Client: The target is bacterial adenosylcobinamide kinase: MLRLVTGGSCSGKSAFAEKLAIEEKKKHPAGTLYYVATMVPYDEECQERIRRHRRMRKDKDFVTRECHTDLSSLTAEKEDVFLIECLSNLLANEMYEKTGRLQEKSSAPSCVEEVIAAPVRRLAGQCAAVIVVTNEVFSEGIAFPQETALYLQLLGKSNCLLARAADSVTEVICGIPVERKK

The starting minibinder is: SSLAESLEEALRSGTKEEAAEALREFLEAVRSGASSEELGPAPGETPEQVARRFIKMYISKLFDD

The two are predicted to dock like this:
């Protein structure tokens, strides 16, 4: 099963996605509840945010797996549940980290399919559930630097590809989950 | 102060709009071959590596609380 959770900054999408993952894991007691952490720390503030989030998850029985690039590296058992947080950071890592597979030469939507969408679909076919947290491309209303325009385009494409594949799409607006696809 | 220092301040305590403007200025300077003095110290990093790091910091600010 694949579920996509989206929303703007401070929407409550992370808390909602965690709740979904916990509820799904209860249906599969033999499996493991994984939290796939995609953020790469780039300064002390980022490191503190990562530490804070790990502390909050520890009491919720999540097993943390760090995966900054290459979701195909994840392996699953049939009863496992994965929460991937978040697609926005994963895409940025694939585009801008030295280990990324979408560095500057990638301009084609098919590369996003191979690097982002296909690995997620394969993982969802191997386990009980994959819940992916992402961001809305147009939720901010800011004039973006030209150099980030490609990132936003590819994020939009990634969101569309995953939404087509997902069994459900939920948008969280001001803490209220709104089903966009069931 | 250097362009990198201005951008770091904008990312830390500025608005998303201020950070966007500071990032645009930094990236334009990198493209135009600005000196390391104008860009700011970056031990062990090329200007392109620093630019990528700042783009990721901006993306984090854009989609974060």
């Amino acid at each position: 099963m694949l579920r996509l959770v989206t929303g703007g900054s401070c929407s409550g999408k992370s808390a909602f996605a965690e709740k979904l993952a916990i509820e799904e894991k209860k249906k599969h007691p033999a499996g493991t509840l994984y939290y796939v952490a995609t953020m790469v720390p780039y300064d002390e503030e980022c490191q503190e945010r990562i530490r804070r989030h790990r502390r909050m998850r520890k009491d919720k029985d999540f097993v943390t797996r760090e995966c900054h690039t290459d979701l195909s590296s994840l392996t699953a058992e049939k009863e496992d549940v994965f929460l991937i947080e978040c697609l926005s950071n994963l895409l940025a890592n694939e585009m801008y980290e030295k280990t990324g597979r979408l560095q500057e030469k990638s301009s084609a939507p098919s590369c996003v399919e191979e690097v982002i969408a296909a690995p997620v679909r394969r993982l969802a076919g191997q386990c009980a559930a994959v819940i992916v947290v992402t961001n809305e491309v147009f939720s901010e209303g800011i004039a973006f630097p030209q150099e980030t325009a490609l990132y936003l385009q590819l994020l939009g494409k990634s969101n569309c590809l995953l939404a087509r594949a997902a069994d459900s799409v939920t948008e969280v607006i001001c803490g209220i989950p709104v089903e966009r696809k069931k | 102060s250097s362009l990198a220092e201005s951008l770091e301040e904008a990312l830390r305590s500025g608005t998303k709009e201020e950070a966007a403007e500071a990032l645009r200025e930094f990236l334009e300077a990198v493209r135009s071959g600005a000196s390391s003095e104008e860009l700011g110290p970056a031990p062990g990093e090329t200007p392109e590596q620093v630019a990528r790091r700042f783009i990721k910091m901006y993306i984090s600010k854009l989609f974060d609380d």

Consultant: Every structure and outcome here comes from a computational prediction, with no assay behind it.

Client: I'm deciding whether to order the binder mutant K56E. Should it bind better or worse than the start?

Consultant: Binder Lys56 lies against target Tyr96, hydrogen-bonds to Asn93 and forms a salt bridge with Glu97. The mutant is predicted to bind far worse, so the start remains the parent. It has no reliable placement on the target, possibly because the new negative charge repels Glu97.

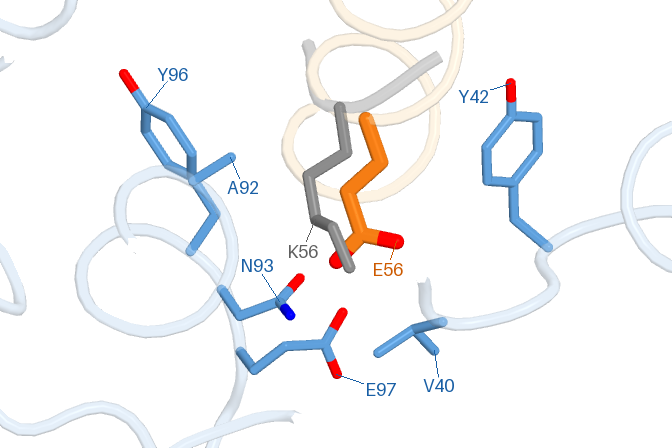
K56E is laid onto the parent's pose, with the old side chain gray, the new one orange and target residues, including Asn93, Tyr96 and Glu97, blue. Each close-up shows one of several predicted models, with close polar atoms joined by dashes; only those that persist from model to model count as bonds in the text.

Client: Does predicted binding rise after M57R with L62Y?

Consultant: Binder Met57 touches target Tyr42, while Leu62 rests on target Glu140 and Phe144. Predicted binding falls, and the parent stays. Arg57 adds a salt bridge to target Asp43, and Tyr62 trades Glu140 for target Ile142. Elsewhere, binder Arg31 loses its bridge to target Glu147. The larger ring may fit poorly, but neither mutation can be blamed alone.

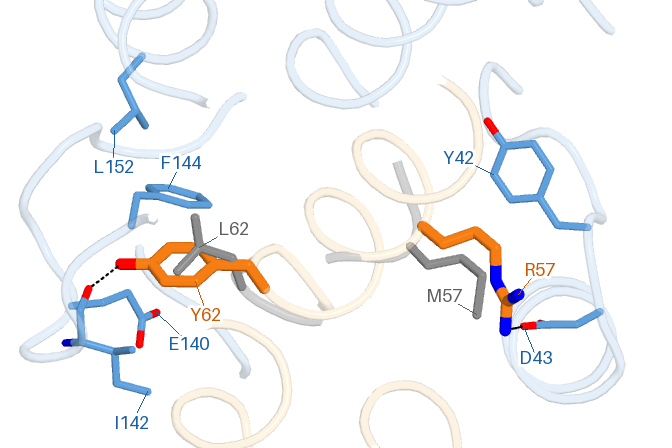
M57R and L62Y are shown with target Tyr42, Asp43, Glu140, Ile142 and Phe144.

Client: Tell me if R52S with M57F compromises binding.

Consultant: Binder Arg52 leans on target Tyr96, and Met57 on target Tyr42. Predicted binding is intact but no better, so neither mutation is kept. Both replacements touch the same partners as before, which may explain the tolerance.

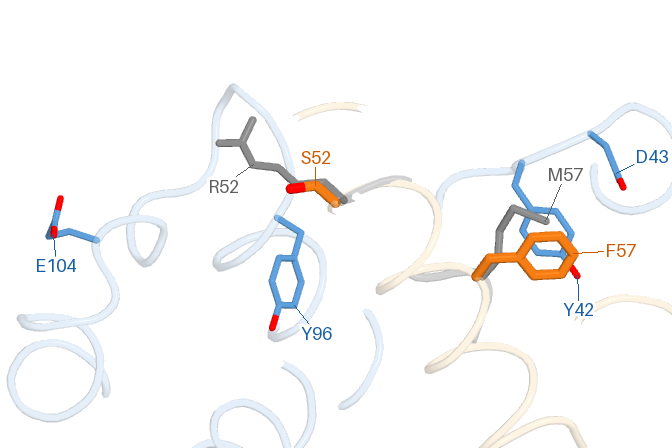
R52S and M57F appear beside target Tyr42, Asp43 and Tyr96.

Client: Does E17G with S60A improve recognition of the target?

Consultant: Binder Glu17 contacts target Ile142, while Ser60 only grazes target Met39, Tyr42 and Arg49. Predicted recognition worsens greatly, and the pair is dropped. No dependable bound arrangement emerges. Glycine could destabilize the binder's second helix, but its effect can't be separated from the alanine's.

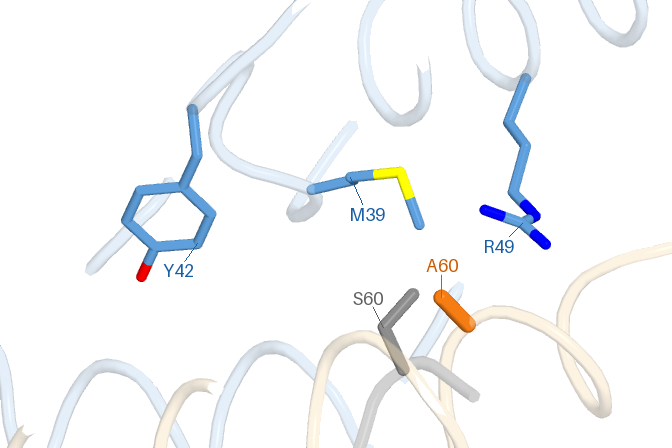
S60A is shown near target Met39, Tyr42 and Arg49.

Client: Does S60Y show enhanced affinity over the parent?

Consultant: This replaces the same small serine, which scarcely reaches the target. Predicted affinity is greatly enhanced, and this mutant becomes the parent. Tyr60 nestles against target Met39, Val40, Tyr42 and Asn89, and hydrogen-bonds to Asn93 and the Val40 backbone. The ring probably fills vacant space while its hydroxyl finds polar partners, outweighing losses such as binder Lys56's bond to Asn93.

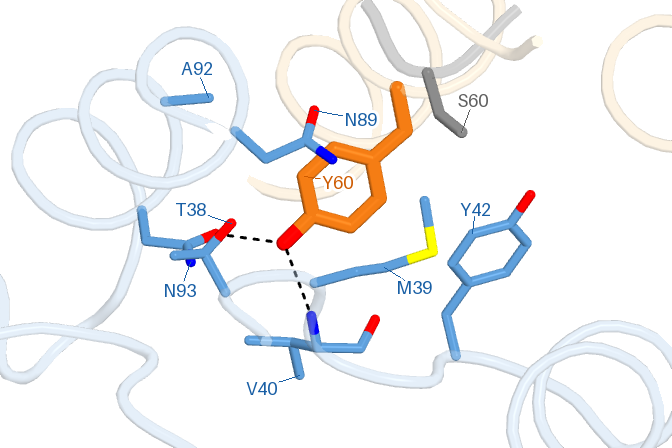
S60Y sits among target Met39, Val40, Tyr42, Asn89 and Asn93.

Client: I only have budget for mutants expected to improve binding. Does K56I qualify?

Consultant: In this parent, Lys56 touches target Ala92 and Tyr96 and pairs with Glu97. The mutant qualifies: predicted binding goes up, and K56I is carried forward. Ile56 gives up the salt bridge but keeps those neighbors and adds target Tyr42. Nonpolar packing between the tyrosines seems worth more than the charge pair, which also fits glutamate's poor showing here.

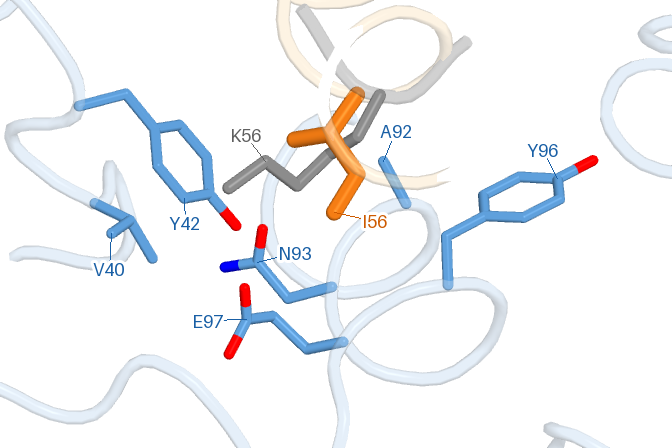
K56I is drawn with target Tyr42, Ala92, Tyr96 and Glu97.

Client: I'm considering ordering L62I. Better or worse than the parent?

Consultant: Binder Leu62 rests on target Phe144, and its backbone hydrogen-bonds to target Ser9. Predicted binding is about the same, so the parent stands. Ile62 preserves these contacts and also reaches target Ile142, suggesting that either branched shape fits.

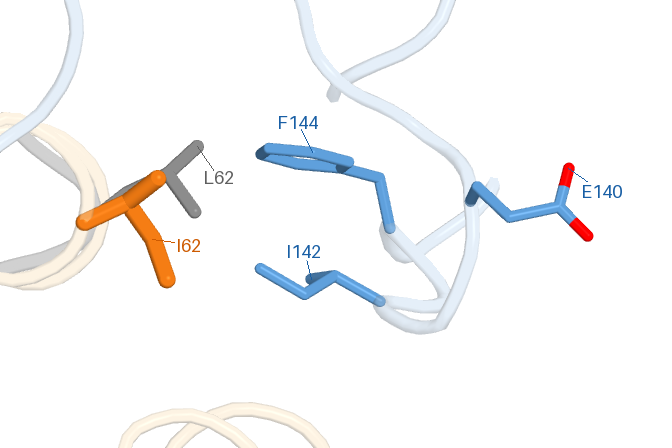
L62I is shown against target Glu140, Ile142 and Phe144.

Client: Determine whether binding rises after F63N.

Consultant: Binder Phe63 sits among target Ser88, Asn135, Tyr151 and Leu155. Computed binding stays flat, and phenylalanine is retained. Asn63 loses Leu155 but hydrogen-bonds to target Asn89 and Tyr151. In this partly polar pocket, those bonds may make up for the missing ring.

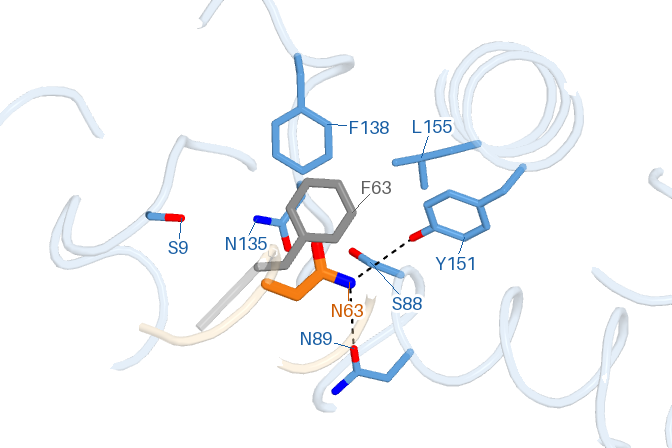
F63N appears with target Ser88, Asn89, Asn135, Tyr151 and Leu155.

Client: Tell me whether Y58F with L62I compromises binding.

Consultant: Binder Tyr58 touches target Pro145 and Thr148, and Leu62 touches target Phe144. The pair strengthens predicted binding and gives us the new parent. Phe58 covers target Ile142, Phe144 and Pro145, while Ile62 meets Glu140, Ile142 and Phe144. Since L62I alone is neutral, the gain likely comes from Y58F or from the combination. A ring without a hydroxyl may settle better on this largely nonpolar loop.

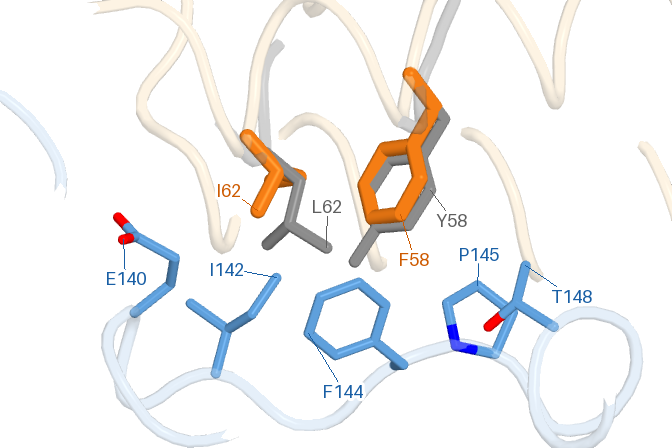
Y58F and L62I are shown with target Glu140, Ile142, Phe144, Pro145 and Thr148.

Client: Does F58I with F63G confer improved recognition?

Consultant: Binder Phe58 lies on that loop, and Phe63 now touches target Glu140 and Phe144 as well as its pocket. Modelled recognition worsens sharply, so both rings stay. Ile58 makes no lasting contact, and Gly63 offers only a backbone hydrogen bond to target Lys13. Lost packing is the likely cause, though each mutation's share is unknown, and F63N suggests that a ring at 63 is not essential.

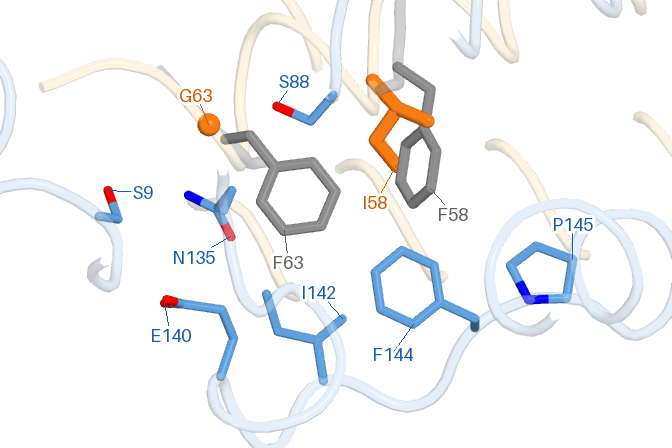
F58I and F63G are drawn near target Ser88, Asn135, Ile142, Phe144 and Pro145.

Client: Is affinity enhanced in the D65L mutant?

Consultant: Asp65, at the binder's tip, forms a salt bridge with target Lys13 and hydrogen-bonds to Ser14 and the Cys10 backbone. Predicted affinity is diminished, and the parent is unchanged. The binder shifts, with Leu65 lying against target Ser88 and Asn135 and its backbone bonding to Arg49. Leucine probably cannot replace the carboxylate as a polar anchor.

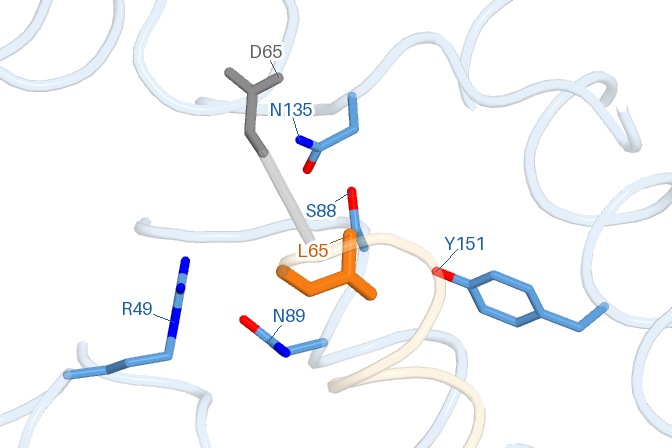
D65L is shown with the old binder laid onto the new pose, near target Arg49, Ser88 and Asn135.

Client: My budget covers only predicted gains. Does I55S qualify?

Consultant: Binder Ile55 presses against target Tyr96. The mutant doesn't qualify, as predicted binding goes down, so isoleucine stays. Ser55 still touches Tyr96, but a small polar side chain presumably covers the ring less well.

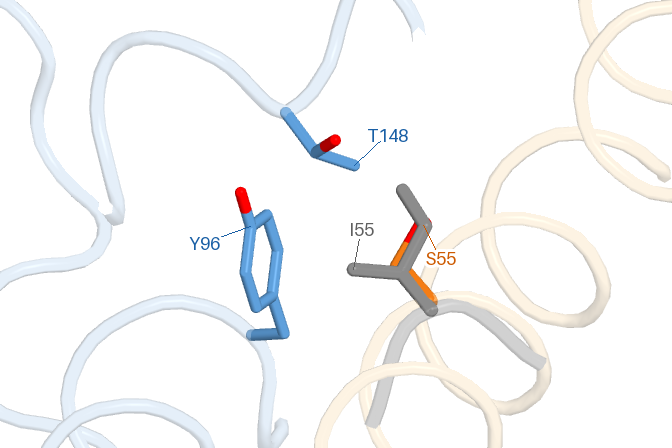
I55S appears beside target Tyr96 and Thr148.

Client: If I order F63Y, should I expect better or worse binding?

Consultant: Binder Phe63 contacts target Ser88, Asn135, Glu140, Phe144, Tyr151 and Leu155. Expect about the same binding, so the parent holds. Tyr63 keeps those neighbors and hydrogen-bonds to the target's Val137 backbone. Losses elsewhere, including binder Phe58's contact with target Ile142, may cancel that gain.

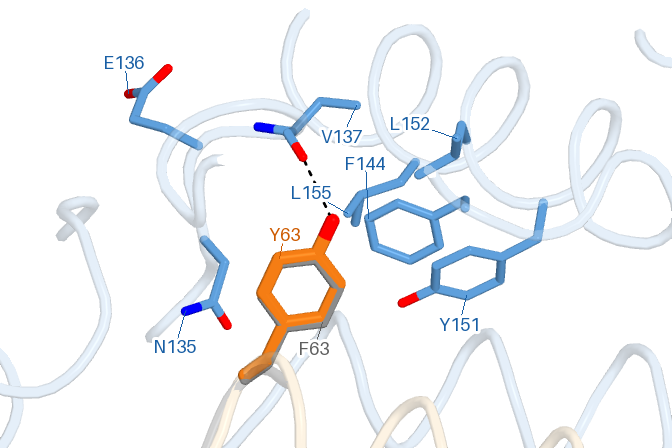
F63Y is shown among target Asn135, Val137, Phe144, Tyr151 and Leu155.

Client: Does binding rise after R52L?

Consultant: Binder Arg52 lies on target Tyr96 and hydrogen-bonds to the backbones of Met95 and Tyr96. Predicted binding stays level, and the mutation is not adopted. Leu52 keeps the packing without the hydrogen bonds, which suggests they add little.

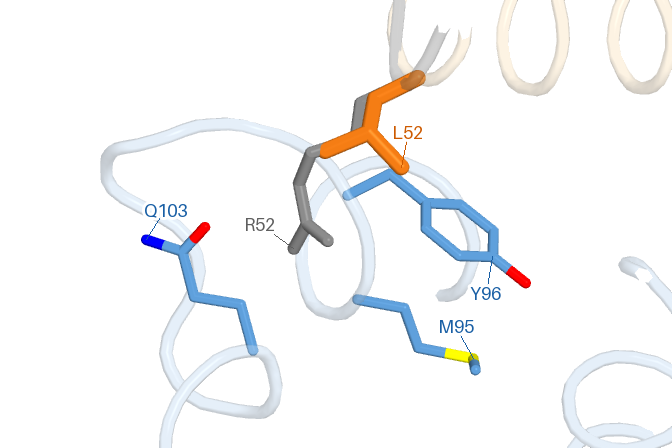
R52L is drawn with target Met95, Tyr96 and Gln103.

Client: Would K61R compromise binding?

Consultant: Binder Lys61 sits near target Arg49, another positive charge. Modelled binding is intact but unimproved, so lysine remains. Arg61 has the same neighbor and charge, probably leaving any repulsion as it is.

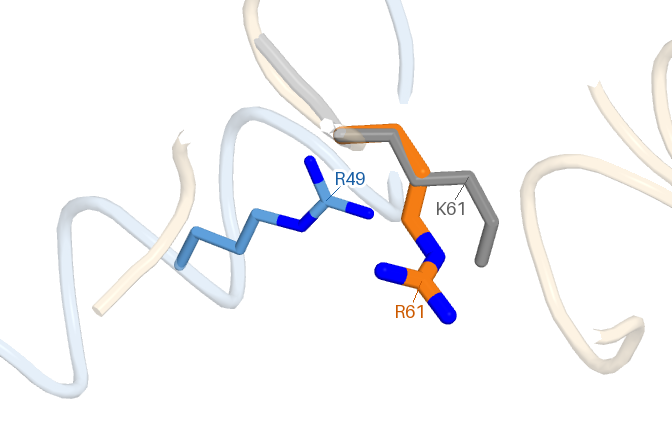
K61R appears next to target Arg49.

Client: Does K16F with I55T improve recognition?

Consultant: Binder Lys16 hydrogen-bonds to target Ser9 and pairs with Glu140, while Ile55 rests on target Tyr96. Predicted recognition worsens, and the parent is kept. Phe16 exchanges those polar links for contact with target Ile142, and Thr55 still meets Tyr96. Either could contribute: one removes a salt bridge, and the other reduces nonpolar surface, as I55S does.

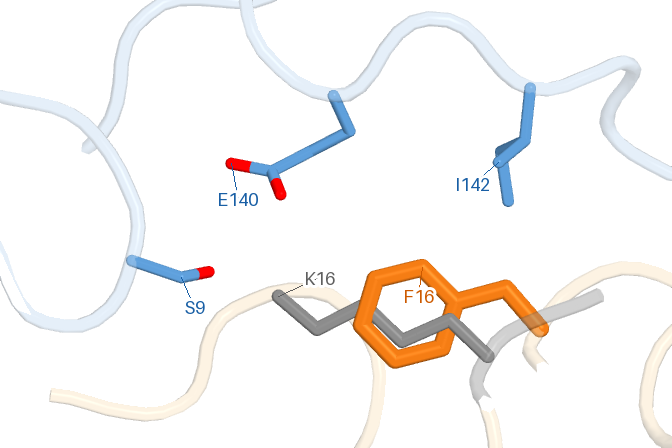
K16F is shown with target Ser9, Glu140 and Ile142.

Client: Does I62Y show enhanced affinity over the parent?

Consultant: Binder Ile62 fits against target Glu140, Ile142 and Phe144, with its backbone bonded to Ser9. Predicted affinity is greatly diminished, so isoleucine stays. Tyr62 loses that packing and only brushes Ser9. The ring is probably too bulky here, consistent with the earlier mutant containing L62Y.

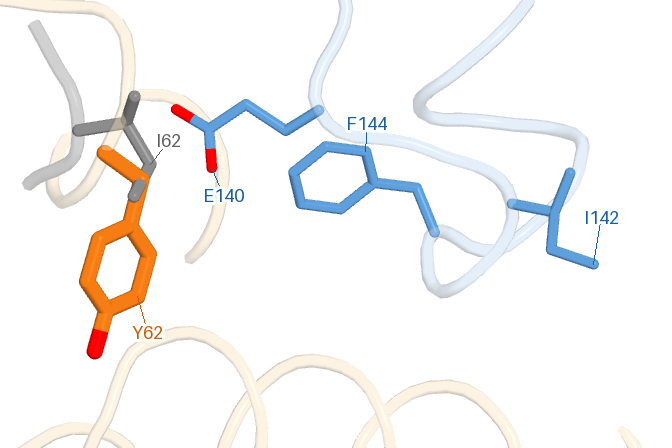
I62Y is drawn beside target Glu140, Ile142 and Phe144.

Client: Which design ranks best overall?

Consultant: The one carrying K56I, Y58F, S60Y and L62I. It is predicted to bind far better than the start, with a confidently modelled interface: SSLAESLEEALRSGTKEEAAEALREFLEAVRSGASSEELGPAPGETPEQVARRFIIMFIYKIFDD

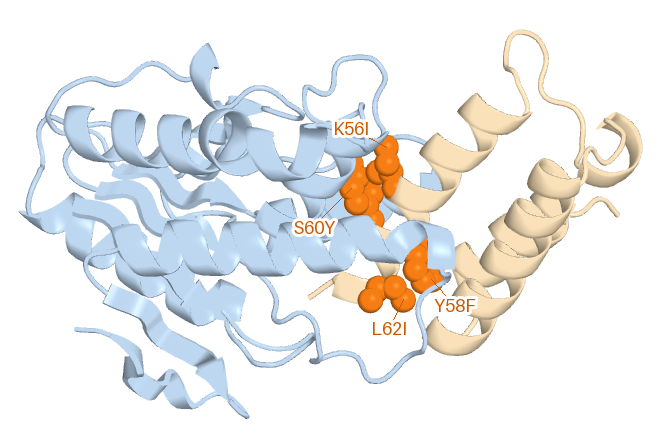
The whole final complex shows the target in pale blue and the binder in pale orange, with side chains that differ from the start as orange spheres.

Client: What does this target want from a binder?

Consultant: The predictions favor a largely nonpolar face on the binder's third helix. Tyrosine at 60 gives the clearest gain, combining packing and hydrogen bonds around target Val40, Tyr42 and Asn93. Isoleucines at 55 and 56 suit target Tyr96. Phenylalanine at 58, with a branched nonpolar residue at 62, suits the target loop around Phe144.

Around that core, they favor aspartate at binder position 65, facing target Lys13 and Ser14, and more tentatively lysine at 16, facing target Glu140. Binder position 63 accepts phenylalanine, tyrosine or asparagine, while 52 and 61 tolerate the replacements tried.

They argue against glutamate at 56, serine at 55, tyrosine at 62 and leucine at 65. Both mutants that put glycine in a helix also fare very poorly in the predictions, though each carries a second mutation.